Designing a minibinder against a Hyphomicrobiales tail assembly chaperone E/41/14-like protein

The surface our binder covers is made mostly of two helical stretches of the target, where a hydrophobic patch is bordered by lysines and arginines. The target is a tail assembly chaperone E/41/14-like protein from Hyphomicrobiales, possibly just one domain of it.

Here is the target: MTTVTLSKPISHGDKEITSLTFHEPTVGDLIAGETVGGASKTGQVAATLAAMADIPYPVFKTISARDFIRIDRDTKDLVGNVEQDGTK

And here is our starting binder, 92 residues long: SSARRRARIARLEREKRQLQRLLQELKRNADNASQDEWKNVFKALLDFAEDVGSGDADFIRQLIDDVDDADDLLFAVDFFIDILEDIDLDDL

The binder faces this surface with its third and fourth helices. Every structure and verdict we will see is a computer's prediction, with no laboratory measurement behind it. Each candidate is made from, and compared with, the best design so far, which we call the parent sequence. Replacements are always in the binder.

1. We begin with tryptophan in place of Phe42, a helix 2 residue with no lasting target contact. With this replacement, the complex is predicted to form less readily, so we keep the parent sequence. Tryptophan makes no contact either, while the binder's Phe75 loses its packing against the target's Arg70. The larger ring may disturb the binder's own fold.

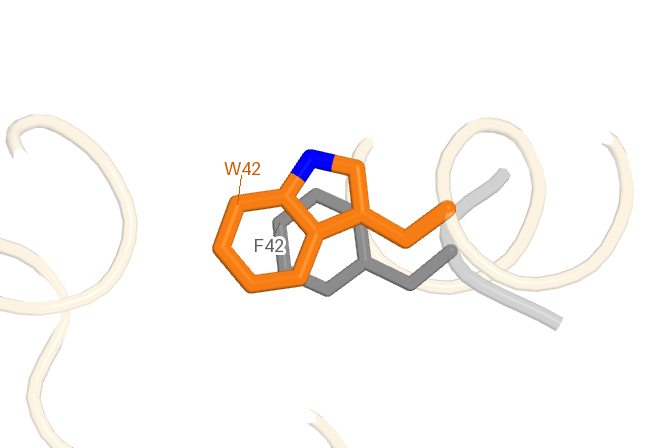
Tryptophan in place of Phe42, with no target residue near enough to draw; in these close-ups, old side chains are gray, new ones orange and target residues blue. Each close-up shows one of several predicted models, with close polar atoms joined by dashes; the text goes by what most predictions agree on, which may be fewer bonds.

2. Next come alanine in place of Gln62 and glutamate in place of Asp66, both in helix 3. Each old residue grazes the target's Ala65, and Asp66 also grazes its Arg66. Predicted target engagement improves, and this becomes the parent sequence. Ala62 remains marginal, but Glu66 packs against the target's Ala65 and hydrogen-bonds to the backbone there and at Arg66. Its extra carbon probably brings the carboxylate within reach, though the two replacements are not tested separately.

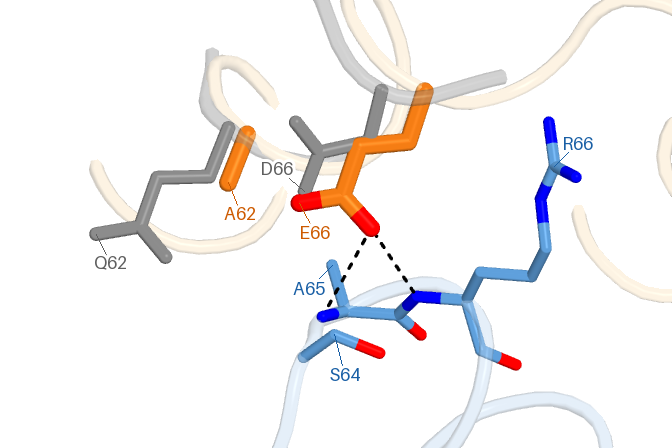
Alanine in place of Gln62 and glutamate in place of Asp66, beside the target's Ser64, Ala65 and Arg66.

3. Now we put glutamine in place of both Asp56 and Ile83. Asp56, in helix 3, rests on the target's Ser40 and hydrogen-bonds to Thr42 and the backbone of Lys41 and Thr42; Ile83, in helix 4, packs against that lysine. The pair appears highly detrimental to predicted binding and is dropped. No reliable complex emerges. A short carboxylate suits the exposed backbone at the start of a target helix, and glutamine may fit poorly there, but losing the isoleucine could matter too.

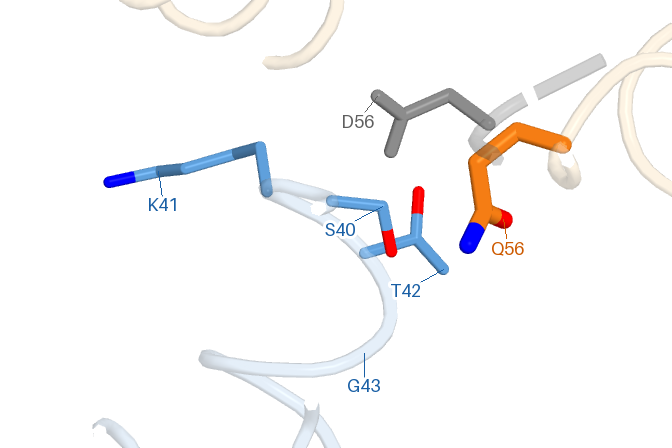
Glutamine in place of Asp56, laid onto the parent's pose near the target's Ser40, Lys41 and Thr42.

4. In helix 4 we try alanine in place of Leu74, which has no regular target contact, and glutamate in place of Asp78, which forms a salt bridge with the target's Arg73. The complex is expected to form about as readily as before, and the parent sequence stays. Neither new residue holds a contact, suggesting that this bridge is dispensable.

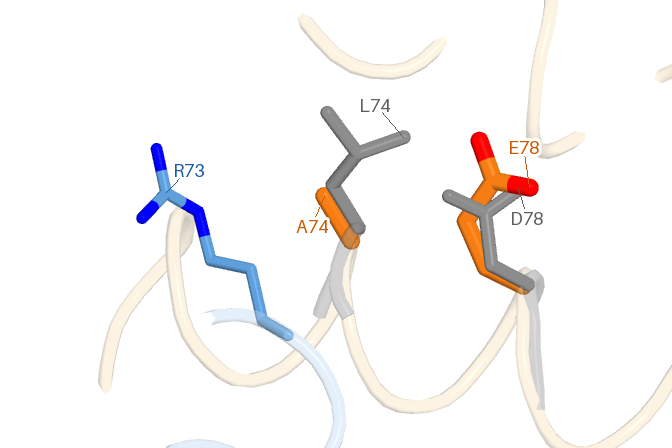
Alanine in place of Leu74 and glutamate in place of Asp78, with the target's Arg73.

5. This candidate has arginine in place of Asp71, a helix 4 residue that does not engage the target. Modelled engagement is comparable to that of the parent sequence, which we retain. The arginine finds no partner either, which may be why reversing the charge matters so little.

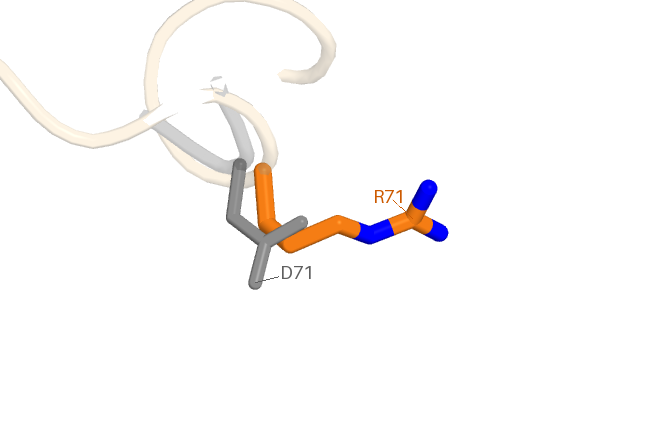
Arginine in place of Asp71, with no target residue close enough to show.

6. Here we have asparagine in place of Glu66, which bonds to the target's backbone at Ala65 and Arg66, and histidine in place of Glu85, a helix 4 residue without a partner. The combination appears detrimental to computed binding, and we set it aside. Neither new residue keeps hold of the target. Asparagine, shorter and neutral, gives up the backbone bonds, the likelier source of the loss.

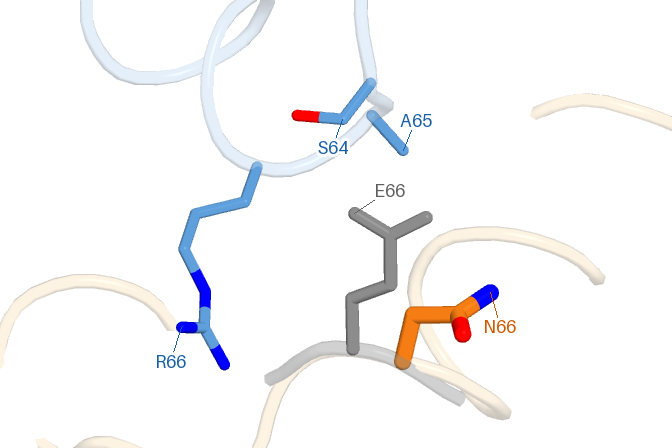
Asparagine in place of Glu66, near the target's Ser64, Ala65 and Arg66.

7. Consider serine in place of Phe75, whose ring lies against the target's Ile69, Arg70 and Arg73 from helix 4. With serine, the complex is predicted to form more readily, giving us a new parent sequence. Serine only brushes Ile69 and Arg73, so added contact here cannot explain the gain. Perhaps the ring crowds this charged edge and a small polar residue lets its neighbors settle.

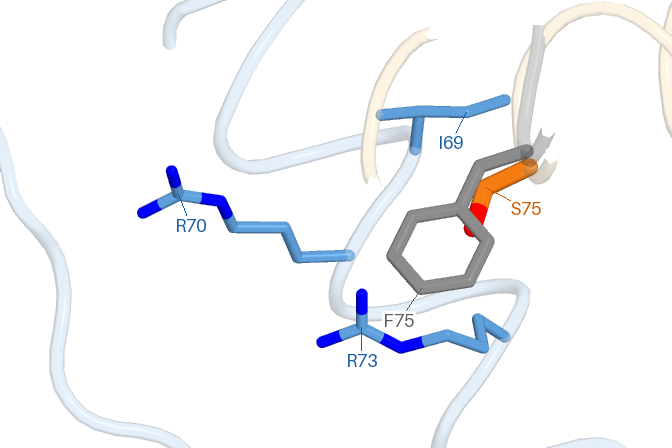
Serine in place of Phe75, facing the target's Ile69, Arg70 and Arg73.

8. We now combine aspartate in place of Glu66, with its backbone bonds, and glutamine in place of the lightly touching Ser75. Predicted engagement is reduced, so the parent sequence stands. Asp66 bonds only to the backbone of the target's Ala65. Gln75 packs against the target's Ile69 and Arg73, while the binder's loop residue Asp69 loses its salt bridge to Arg70. Shorter reach at 66, more bulk at 75, or both may be responsible.

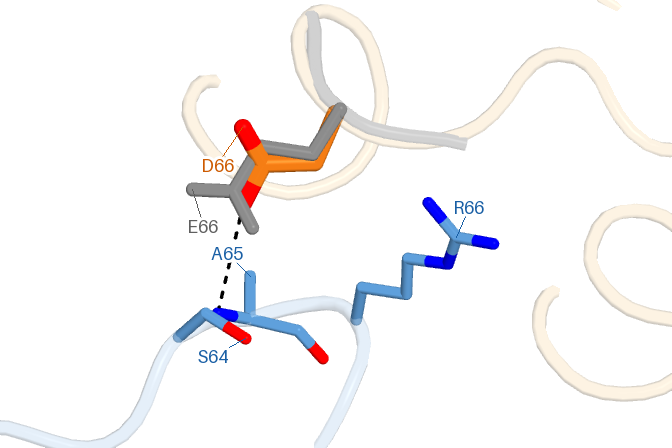
Aspartate in place of Glu66, beside the target's Ser64, Ala65 and Arg66.

9. In helix 3 we put lysine in place of Ala62, which skims the target's Ala65, and valine in place of Leu63, which packs against its Ala65 and Ile69. Together they appear severely detrimental to modelled binding and are discarded. The binder has no dependable placement. Valine is shorter and less comfortable in a helix, and lysine brings positive charge toward a basic surface; either could be the cause.

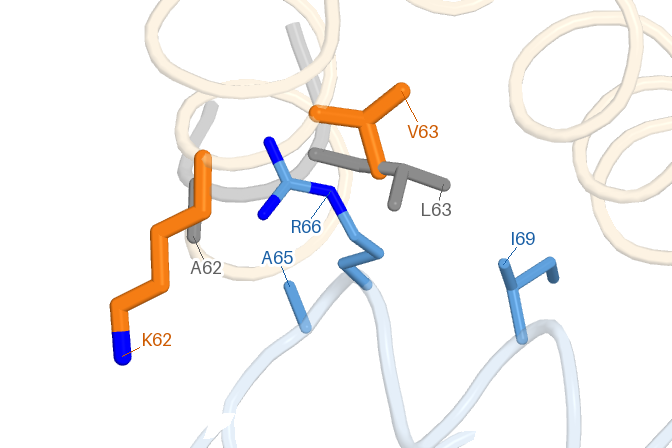
Lysine in place of Ala62 and valine in place of Leu63, laid onto the parent's pose by the target's Ala65, Arg66 and Ile69.

10. This candidate carries arginine in place of both Gln18 and Asp82. Gln18, in helix 1, makes no target contact, and Asp82, in helix 4, is by now only loosely touching the target's Lys41 and Lys76. The complex is expected to form more readily, and we adopt this as the parent sequence. Arg18 stays clear of the target, while Arg82 forms a salt bridge with the target's Asp72. Reaching an acid amid so many basic residues plausibly explains the gain, although Arg18 may contribute indirectly.

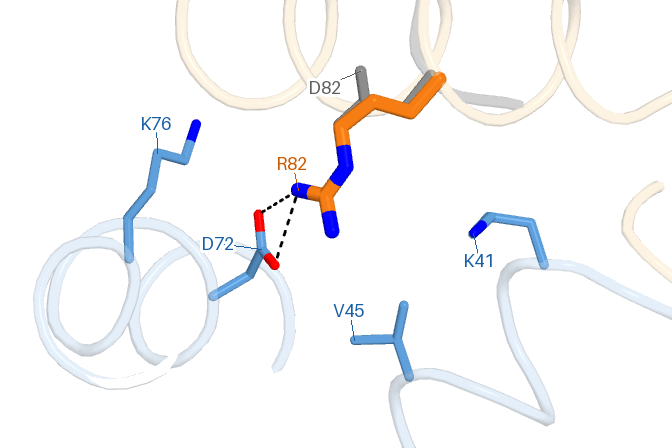
Arginine in place of Asp82, among the target's Lys41, Val45, Asp72 and Lys76.

11. Next is histidine in place of Leu23, away from the interface in helix 1, with alanine in place of Leu63, which covers the target's Ala65 and Ile69. Computed engagement is sharply reduced, and we keep the parent sequence. His23 makes no contact, and Ala63 merely grazes the target's Ala65. The binder's Asp56 and Ala76 pick up some packing, but its Asp69 loses the bridge to Arg70. Alanine probably leaves a hydrophobic gap, and histidine may also unsettle the fold.

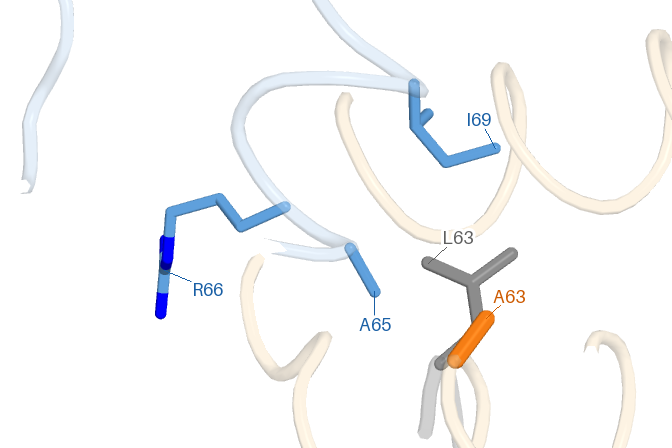
Alanine in place of Leu63, opposite the target's Ala65, Arg66 and Ile69.

12. We try tryptophan in place of the backbone-bonding Glu66 and valine in place of Ser75, which now rests against the target's Arg73. These replacements appear strongly detrimental to predicted binding and are not kept. Trp66 lies on the target's Arg66 without the hydrogen bonds, and Val75 packs against its Ile69. The binder's Asp69 and Asp72 lose salt bridges to Arg70 and Arg73, respectively. Hydrophobic contact seems a poor exchange for this polar network.

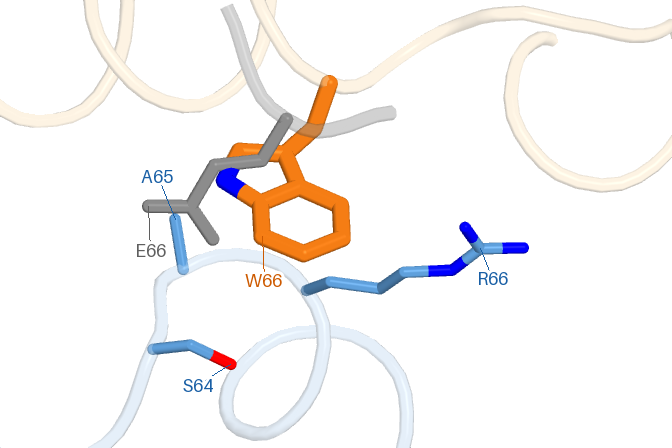
Tryptophan in place of Glu66, near the target's Ser64, Ala65 and Arg66.

13. Back in helix 1, we put arginine in place of Asn32, which has no persistent target contact. The complex is predicted to form about as readily, and the parent sequence is unchanged. Arginine also stays off the target, presumably too distant to matter.

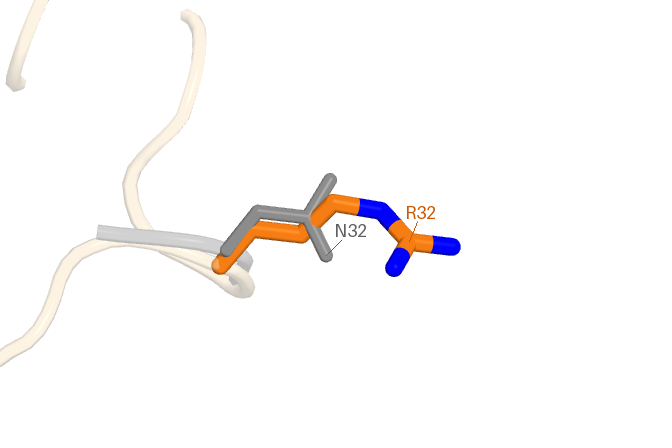
Arginine in place of Asn32, with no target residue in drawing range.

14. Now take tyrosine in place of Phe59 and isoleucine in place of Arg82. Phe59, in helix 3, nestles against the target's Thr42, Ala65 and Phe68, while Arg82 pairs with the target's Asp72. Modelled engagement falls steeply, so we pass over this candidate. It yields no trustworthy complex. Tyrosine may push a hydroxyl into a snug hydrophobic site, and isoleucine cannot form the salt bridge; we cannot separate the two effects.

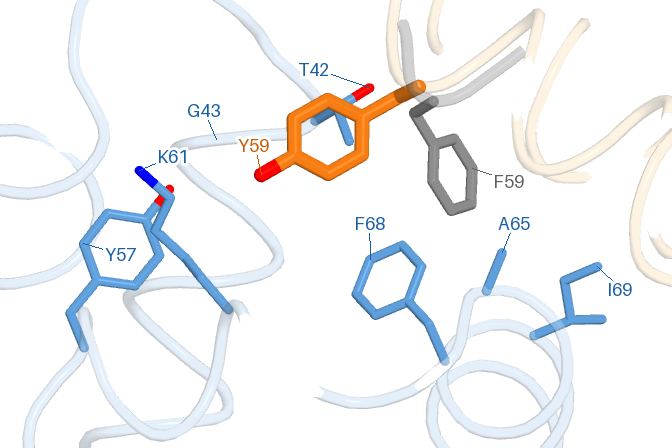
Tyrosine in place of Phe59, surrounded by target residues including Thr42, Ala65, Phe68 and Ile69.

15. Here is lysine in place of that same Phe59, with serine in place of Val67, a loop residue just touching the target's Arg66. The pair appears very detrimental to computed binding and is left behind. Lys59 still meets the target's Thr42 and Phe68 but misses Ala65, Ser67 makes no contact, and the binder's Asp72 loses its packing on Arg70 and its bridge to Arg73. A flexible, charged chain is probably a poor substitute for the nonpolar ring.

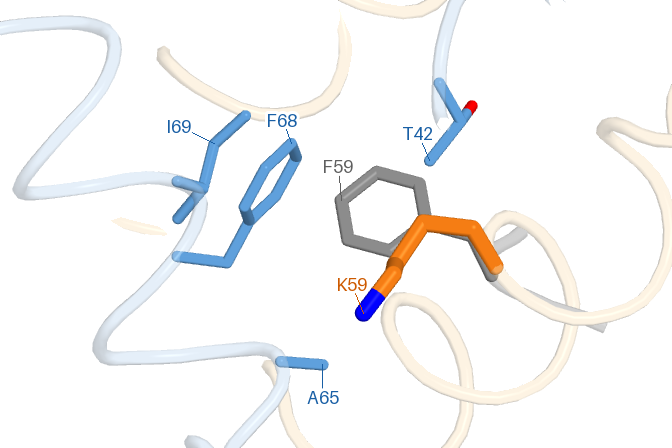
Lysine in place of Phe59, against the target's Thr42, Ala65, Phe68 and Ile69.

16. We pair alanine in place of Leu63, the partner of the target's Ala65 and Ile69, with proline in place of the backbone-bonding Glu66. The complex is expected to form less readily, and the parent sequence remains. Both new residues make only glancing contact. The binder's Phe59 gains the target's Ile69 as Phe79 loses it, and Asp56 now packs against Lys41. This shuffling apparently cannot repay the lost leucine packing and hydrogen bonds.

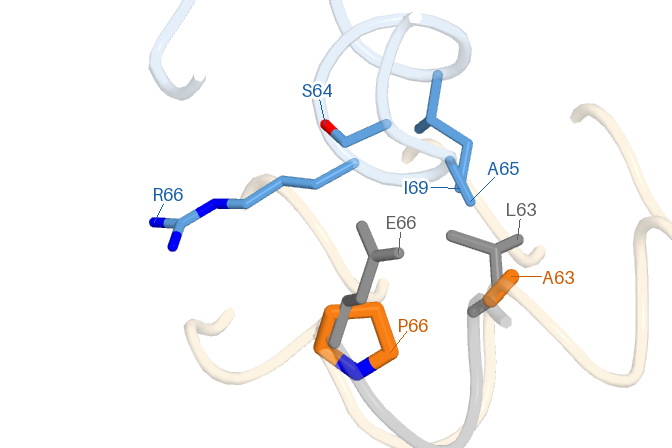
Alanine in place of Leu63 and proline in place of Glu66, by the target's Ser64, Ala65, Arg66 and Ile69.

17. This candidate has glutamate in place of the binder's Asp72, in helix 4, which forms salt bridges with the target's Arg70 and Arg73. Predicted engagement is comparable, so we stay with the parent sequence. Glu72 bridges to the target's Arg66 and Arg70 instead, and the binder's Asp69 loses its link to Arg70. The arginine cluster seems to accept either acid by exchanging partners.

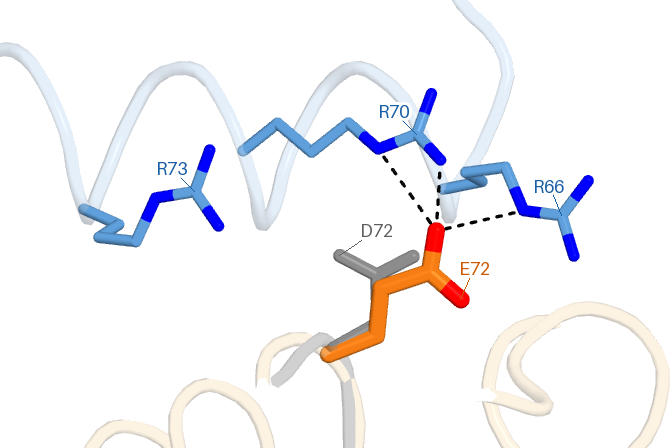
Glutamate in place of the binder's Asp72, with the target's Arg66, Arg70 and Arg73.

Our best design is therefore candidate 10, carrying Arg18, Ala62, Glu66, Ser75 and Arg82. It has a confidently modelled interface and is predicted to bind far better than the starting design.

Its sequence is: SSARRRARIARLEREKRRLQRLLQELKRNADNASQDEWKNVFKALLDFAEDVGSGDADFIRALIDEVDDADDLLSAVDFFIRILEDIDLDDL

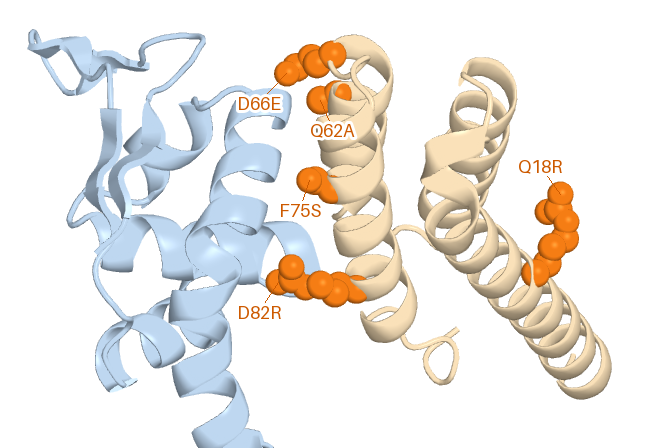
The final complex, with the target in pale blue, the binder in pale orange and side chains that differ from the start as orange spheres.

So what does this target want? The predictions favor a hydrophobic center, with the binder's Phe59, Leu63 and Phe79 covering the target's Thr42, Val45, Ala65, Phe68 and Ile69. On either side, they favor carboxylates that reach the target's backbone: a short Asp56 at Lys41 and Thr42, and a longer Glu66 at Ala65 and Arg66. Around the rim, they favor acids at binder positions 69 and 72 facing the target's arginines, a small serine at 75, and arginine at 82 for the target's Asp72. The binder's Ile83 and Asp86 lie against the target's Lys41.

The predictions argue against shrinking Leu63, putting polar groups at 59, giving up either backbone-bonding acid, or adding bulk at 42 or 75. Most of these lessons come from paired replacements, and Phe79, Asp69 and Asp86 are never varied, so their roles rest on modelled contacts alone.